The target is Immunity protein 35 from Actinomycetes, possibly a single domain of it.

Target sequence: MNDKTADLLDDVVSRLEKSIVARDCPAIVVLDGDRRLVLSDFDYQRDEATAAAFETRAAVKAHEIGATRWVLAVPQVWVFIPPSTVAMRAVSNHPLREGEQEAITWMSCDKDDGVDYGRVPYARRPSGEPVFDDPEVFTVGVRPHETMPGFTLLQAYLTNEPGGPTHV

Starting minibinder sequence: KTKLVIKESDSDDLLSPKEVERFKEFLKKRYPEVYDEFLKFYEEYVKKNGSGEIPFNQFSVVDDGEEYFFVKLSN

Predicted complex (target, then binder):
């Protein structure tokens, strides 16, 4: 991950952390091309079709501004199943079960450095205040997968014509 | 309430029989209501397919309205 993409990651994570402090759970994407563009969707967690529609719109906008890099961040709940499996679910009002960890899941794409995945784990103090860790890139490989946040955006971004061509 | 959701899959990311045993332990501990159902499903899967290797996304678990998707970490 280069410094420009790391700056985008810091930006999107800071924005999403503020929303989580406010008890919201939006998806947020920061696109960097001819200008920096930020898109948010507070309905992203509703269902797969809503999430896919947001990611498709983000890909269209990435094309319109000639984006060379972007970062998508989405709140999720993670459960590690040793040795090598993870269960993931949407954030909801359901209480955390044993072994569940709230985290911001993120995906970055950079035309020069490719795709990175990671998370920002967080926990709430007894007062309810969230405390966020620094963003981390996974040390164990996570394959791109159709159920992960950002997969639809990535596929649409990679298949779009440069230069806004088709005027979608 | 907990239920097992069977999905169609064409993924080439397979759980080995050893990994399936780990998943059974997870279900027994966390989602005991669907444990016997999974055992029955897996037995029929092995009989039909002749192999204990199953796509990791062949199934999901819904517990009290929360759907859990499984992802295999790789290398």
């Amino acid at each position: 991950m280069n410094d420009k993409t790391a700056d985008l990651l810091d930006d999107v994570v800071s924005r999403l952390e503020k929303s989580i402090v406010a008890r919201d759970c939006p998806a947020i994407v920061v696109l960097d091309g001819d200008r920096r563009l930020v898109l948010s969707d507070f309905d992203y967690q509703r269902d797969e079709a809503t999430a896919a529609a947001f990611e498709t719109r983000a890909a269209v906008k990435a094309h319109e501004i000639g984006a060379t890099r972007w970062v998508l961040a989405v709140p999720q709940v993670w459960v590690f199943i040793p040795p090598s499996t993870v269960a993931m679910r949407a954030v909801s009002n359901h209480p955390l079960r044993e072994g569940e960890q709230e985290a911001i899941t993120w995906m970055s794409c950079d035309k020069d450095d490719g795709v990175d995945y990671g998370r920002v784990p967080y926990a709430r103090r007894p007062s309810g205040e969230p405390v966020f860790d620094d963003p981390e890139v996974f040390t164990v490989g996570v394959r791109p997968h159709e159920t992960m946040p950002g997969f639809t955006l990535l596929q649409a971004y990679l298949t779009n014509e440069p230069g806004g061509p088709t005027h979608v | 309430k907990t239920k097992l959701v069977i999905k169609e899959s064409d993924s080439d990311d397979l759980l080995s029989p050893k990994e399936v045993e780990r998943f059974k332990e997870f279900l027994k501990k966390r989602y005991p209501e669907v444990y016997d159902e999974f055992l029955k499903f897996y037995e029929e899967y092995v009989k039909k397919n002749g192999s204990g290797e199953i796509p990791f996304n062949q199934f999901s678990v819904v517990d009290d309205g929360e759907e859990y998707f499984f992802v295999k970490l790789s290398n």

All structures and outcomes described here come from computation, not from experiment.

## Trial 1: D13V

The predicted consequence of D13V for complex formation is a gain. In a binder loop, Asp13 forms a salt bridge with target Arg143, whereas valine gives up the charge and rests against target His145. A small nonpolar group against the histidine ring appears to be worth more here than the ion pair. The variant becomes the incumbent, the best design so far and the base for the next trial.

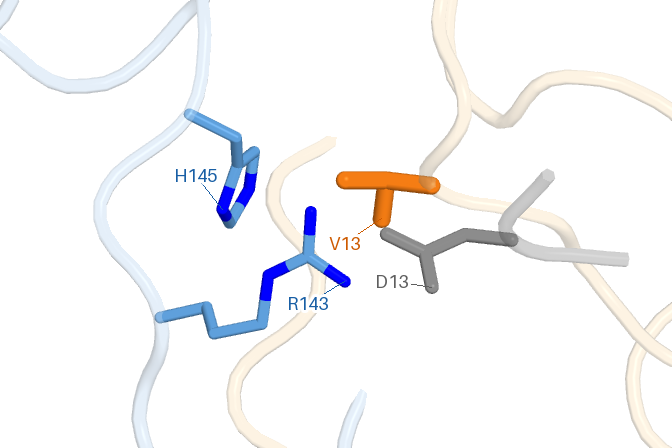
D13V is shown with the old side chain in gray, the new one in orange, and target Arg143 and His145 in blue. These views use one predicted model apiece and draw its polar contacts as dashes; the text counts only contacts that most of the models share.

## Trial 2: D12E

When D12E is modeled, the complex is destabilized. The binder's loop residue Asp12 has a salt bridge to target Arg143, but glutamate finds no lasting partner, and a new contact between binder Leu73 and target Phe138 does not compensate. Since the charge is unchanged, the bridge probably depends on the shorter reach of aspartate. Asp12 stays.

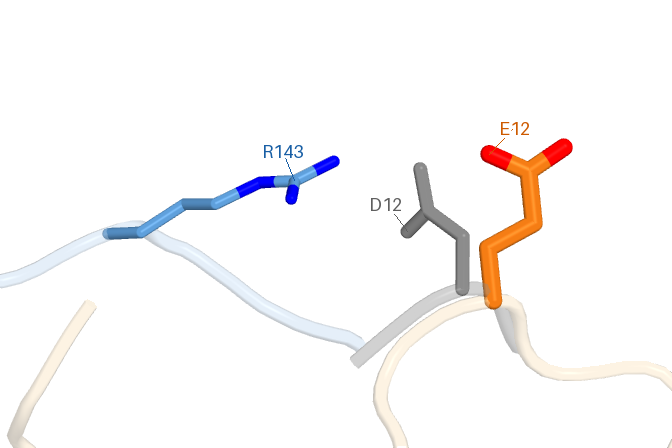
D12E is shown with target Arg143.

## Trial 3: F70W

Applied to the incumbent, F70W is predicted to strongly disfavor binding. Phe70, on the binder's third strand, lies against target Ile81 and Ala87 and makes a backbone hydrogen bond to target Thr147. With tryptophan, the binder cannot be placed reliably on the target, so there are no new contacts to read. The larger indole ring may not fit where the phenyl ring does. The substitution is dropped.

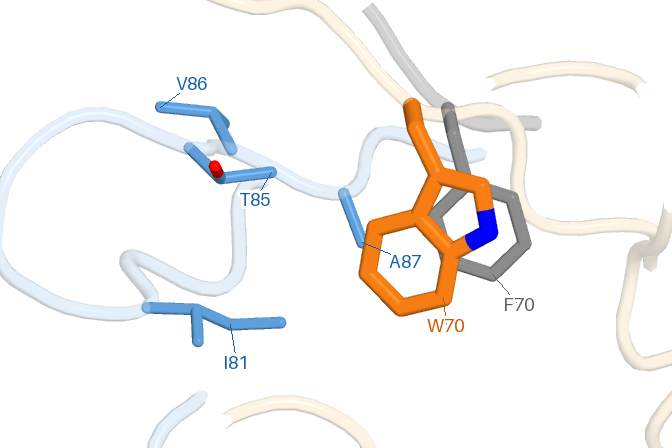
F70W is shown beside target Ile81, Thr85, Val86 and Ala87.

## Trial 4: R22V/K72T

The R22V/K72T variant is expected to bind far more loosely than the incumbent. Binder Arg22, in the first helix, only grazes target Ile81, Pro82 and Pro83, while binder Lys72, on the third strand, has a backbone hydrogen bond to target His145. The variant yields no trustworthy arrangement of the complex. Valine's low helix propensity could contribute, but this trial cannot separate the two substitutions. Neither is kept.

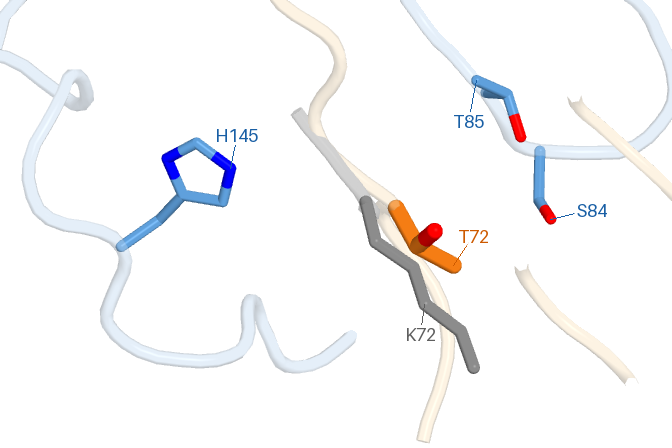
K72T is shown with target Ser84, Thr85 and His145.

## Trial 5: F23L/F56P

Incorporating F23L/F56P is predicted to boost affinity greatly. Binder position 23, in the first helix, brushes target Ile81 as either phenylalanine or leucine. The binder's loop residue Phe56 sits against target His145 and Thr147, whereas proline keeps only a faint contact with His145. Elsewhere, binder Arg30 comes close to the similarly charged target Arg97.

These contacts do not explain the gain. Proline may stiffen the loop, or leucine may settle the helix better, but neither substitution is tested alone. Both enter the incumbent.

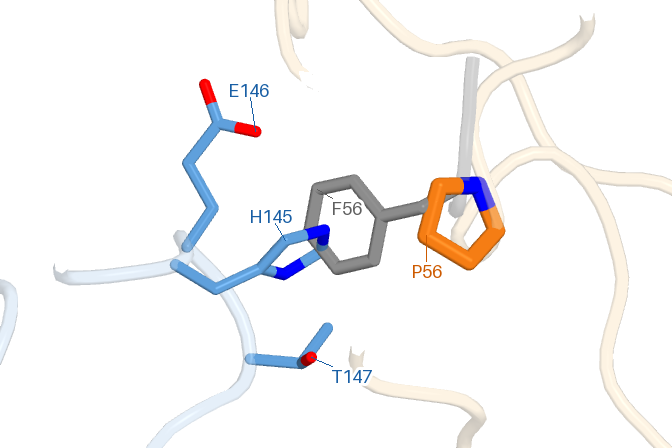
F56P is shown near target His145, Glu146 and Thr147.

## Trial 6: R30V

Modeling R30V gives a less stable complex. Arg30, in the binder's first helix, forms a salt bridge with target Glu100, donates a hydrogen bond to the backbone of target Glu98, and lies along target Arg97 despite their like charges. Valine has no persistent contact with the target. Binder Glu66 also loses its salt bridge to target Arg89, although binder Glu19 gains a hydrogen bond to target Ser84. Arginine's long reach and polar bonds seem to outweigh any repulsion, and it is retained.

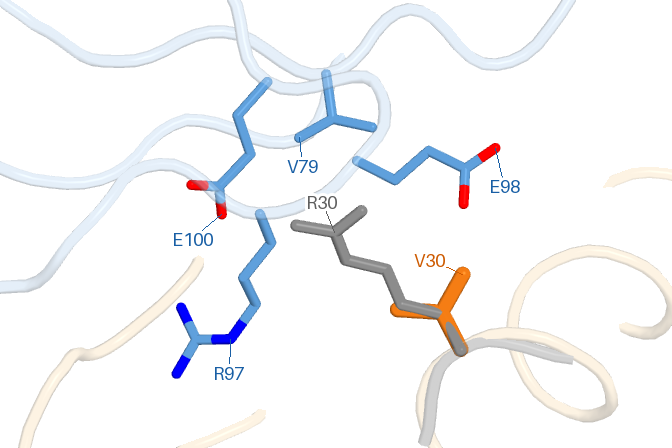
R30V is shown with target Val79, Arg97, Glu98 and Glu100.

## Trial 7: V71I

On the incumbent, V71I is computed to be about neutral for binding. Either residue at this position on the binder's third strand pairs its backbone with target Val86 and leans on target Met88. Isoleucine exchanges valine's contact with target His145 for contacts with Tyr117 and Met148. The site apparently has room for another methyl group but gives no net reward for it, so Val71 stays.

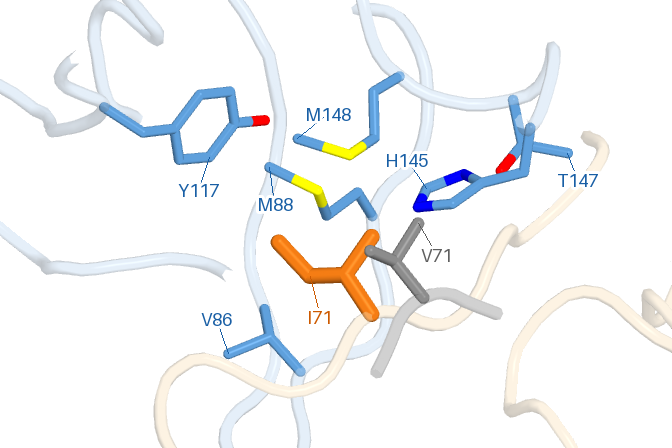
V71I is shown among target Val86, Met88, Tyr117, His145, Thr147 and Met148.

## Trial 8: K72T

With K72T alone, predicted binding is on par with the incumbent. Binder Lys72 now only skims target Ser84 and His145, and threonine adds equally faint contacts with target Thr85 and Met148. Binder Glu19 gains a hydrogen bond to target Ser84. This result points toward R22V, or the combination, as the problem in trial 4, though the incumbent has changed since then. K72T is not adopted.

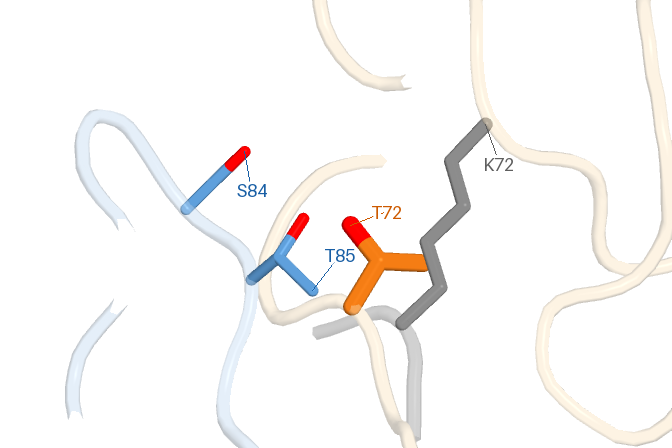
K72T is shown next to target Ser84 and Thr85.

## Trial 9: F69N

Introducing F69N is not expected to alter affinity appreciably. Phe69, on the binder's third strand, contacts target Glu48 and Thr147 and shares a backbone hydrogen bond with target Met88. Asparagine preserves that bond and the Thr147 contact, while binder Lys7 picks up a salt bridge to Glu48. The aromatic ring therefore looks dispensable, although the new bridge could be masking a small cost. The incumbent is unchanged.

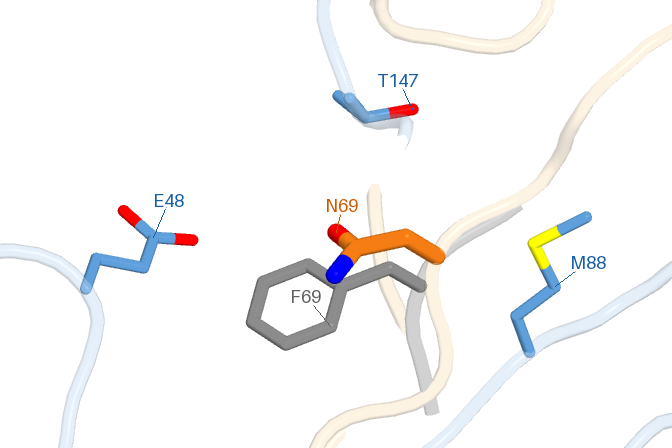
F69N is shown with target Glu48, Met88 and Thr147.

## Trial 10: F69Y

For complex formation, F69Y makes essentially no predicted difference. Tyrosine keeps the contacts of binder Phe69, including the backbone pairing with target Met88, and adds a hydrogen bond to target Glu48. That bond may do little more than replace those both groups would otherwise make with water. Phe69 remains in place.

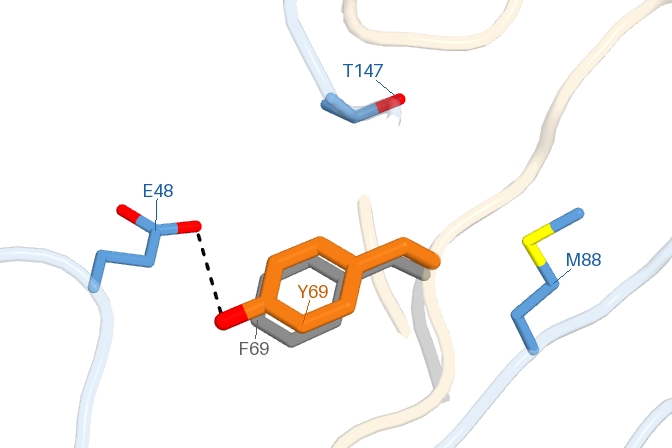
F69Y is shown alongside target Glu48, Met88 and Thr147.

## Trial 11: N57Q

When N57Q is modeled, the stability of the complex is largely unaffected. In a binder loop, Asn57 touches target His145 and forms a hydrogen bond with target Glu146. The longer glutamine stays against His145 and bonds to that residue instead. This looks like an even exchange of polar partners, and the incumbent keeps Asn57.

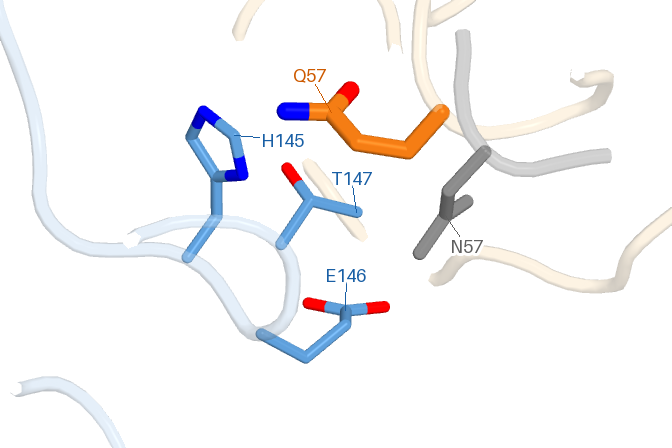
N57Q is shown with target His145, Glu146 and Thr147.

## Trial 12: K7E/R30F

Applied to the incumbent, K7E/R30F strongly disfavors predicted binding. The binder's loop residue Lys7 is just within reach of target Glu48, and glutamate there holds no stable contact. At binder position 30, phenylalanine rests on target Glu98 but loses arginine's hydrogen bond to that residue, its salt bridge to Glu100 and its contact with Arg97. A new salt bridge from binder Lys29 to target Glu98 does not rescue the variant.

Both substitutions remove a positive charge near a target glutamate, which plausibly explains the loss, though their shares are unknown. Both are discarded.

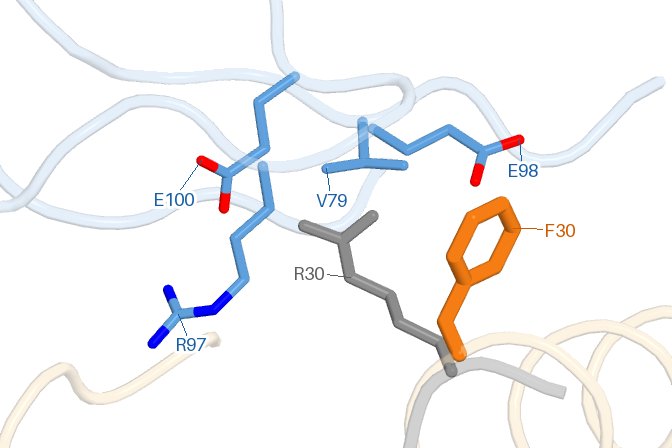
R30F is shown beside target Val79, Arg97, Glu98 and Glu100.

## Trial 13: Y31F

The Y31F variant is predicted to bind more tightly than the incumbent. Neither tyrosine nor phenylalanine at this binder loop position touches the target consistently, and binder Glu66 even loses its salt bridge to target Arg89. The contacts thus leave the gain unexplained. Removing the hydroxyl may help the ring settle within the binder's own fold. Y31F is carried forward.

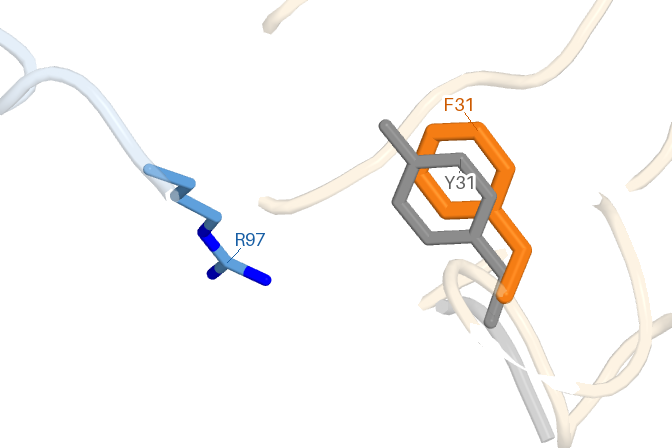
Y31F is shown with target Arg97.

## Trial 14: F69P

Incorporating F69P is expected to reduce affinity sharply. The model retains the backbone hydrogen bond to target Met88 and the contact with target Thr147, but the contact with target Glu48 disappears, as does that between binder Glu66 and target Arg89. Loss of the aromatic ring is an unlikely cause, because asparagine is tolerated here. More probably proline, with its restricted backbone and missing amide hydrogen, strains the binder's third strand. The incumbent stands.

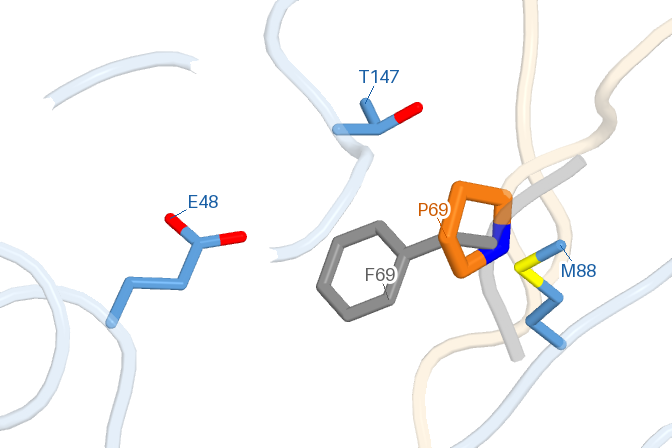
F69P is shown near target Glu48, Met88 and Thr147.

## Trial 15: R22Y/S74I

The computed effect of R22Y/S74I on complex formation is negligible. Where binder Arg22 only brushes target Ile81 and Pro82, tyrosine lies against Pro82 and Pro83. Binder loop position 74 stays peripheral, grazing target Val140 and Gly141 as serine, and Thr139 and Gly141 as isoleucine.

Elsewhere, binder Glu19 meets target Pro83, and binder Lys29 and Glu66 gain salt bridges to target Glu98 and Arg89, respectively. In return, binder Asn57 loses its hydrogen bond to target Glu146, and binder Leu73 parts from target Phe80. The changes appear to cancel, and neither substitution is kept.

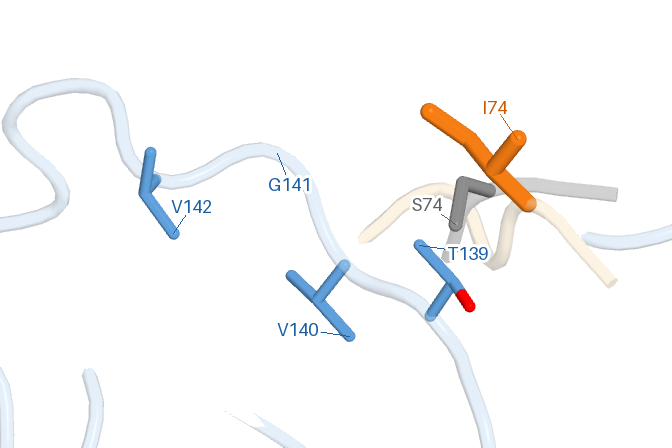
S74I is shown with target Thr139, Val140, Gly141 and Val142.

## Trial 16: D12G/K72G

With D12G/K72G, the modeled complex is destabilized. Binder position 12 trades its salt bridge to target Arg143 for a faint contact with His145, and position 72, already marginal, now only skims target Ser84. Binder Asn57 loses its bond to target Glu146 and binder Leu73 its contact with target Trp78, while binder Glu19 reaches target Pro83. The missing salt bridge echoes trial 2, but glycine could also loosen the third strand, so the cause is not isolated. The pair is dropped.

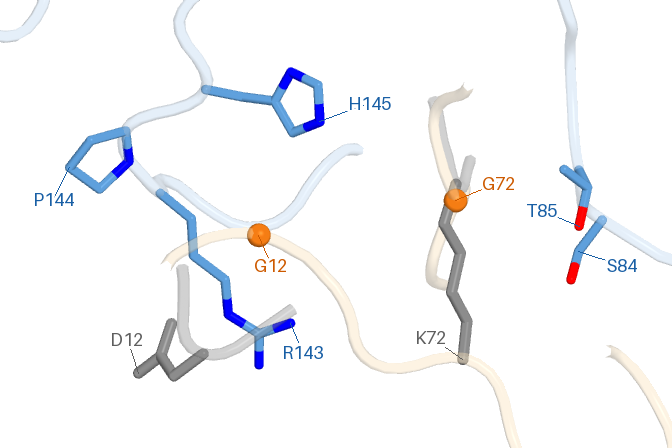
D12G/K72G is shown with target Ser84, Thr85, Arg143, Pro144 and His145.

## Trial 17: D64E

Made on the incumbent, D64E is predicted to be roughly neutral for binding. The binder's loop residue Asp64 has a salt bridge to target Arg97, while glutamate makes only glancing contact with Arg97 and His94. Binder Glu66 regains its bridge to target Arg89, which may offset the loss. Asp64 is retained.

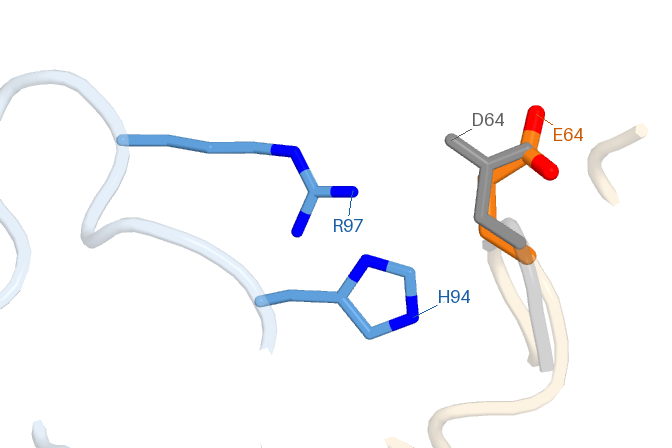
D64E is shown beside target His94 and Arg97.

## The final design and the target's preferences

The best design overall is the incumbent from trial 13, which carries D13V/F23L/Y31F/F56P. Its predicted binding is far better than that of the starting design, and its interface is modeled with confidence.

Final sequence: KTKLVIKESDSDVLLSPKEVERLKEFLKKRFPEVYDEFLKFYEEYVKKNGSGEIPPNQFSVVDDGEEYFFVKLSN

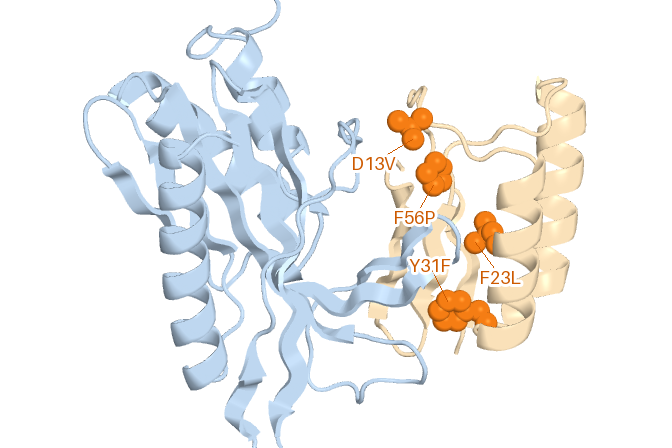
The whole final complex is shown with the target in pale blue, the binder in pale orange, and the side chains that differ from the start as orange spheres.

The predictions favor a binder whose third strand and following loop pair with the target backbone, with binder positions 69, 71 and 73 bonded to target Met88, Val86 and Ser84. Nonpolar side chains surround this pairing. Binder Phe26 and Phe70 cover target Val79, Ile81 and Ala87, valine or isoleucine at 71 meets target Met88, and binder Leu73 sits among target Trp78, Phe80, Val86 and Phe138. Position 69 accepts phenylalanine, tyrosine or asparagine.

Around this center, the predictions favor a short acidic residue at binder position 12 for target Arg143, valine at 13 for target His145, and arginine at 30 for target Glu100. In the final model, binder Lys7 also pairs with target Glu48, binder Asp63 and Asp64 with target Arg97, and binder Tyr68 with target Arg89 and Glu100. Binder Leu23 and Pro56 are favored as a pair, and Phe31 on its own, although they have little or no contact with the target.

The predictions argue against proline at binder position 69, tryptophan at 70, and replacing Asp12 or Arg30. The combinations R22V/K72T, K7E/R30F and D12G/K72G are also disfavored, while slightly longer side chains at 57, 64 and 71 bring no expected benefit.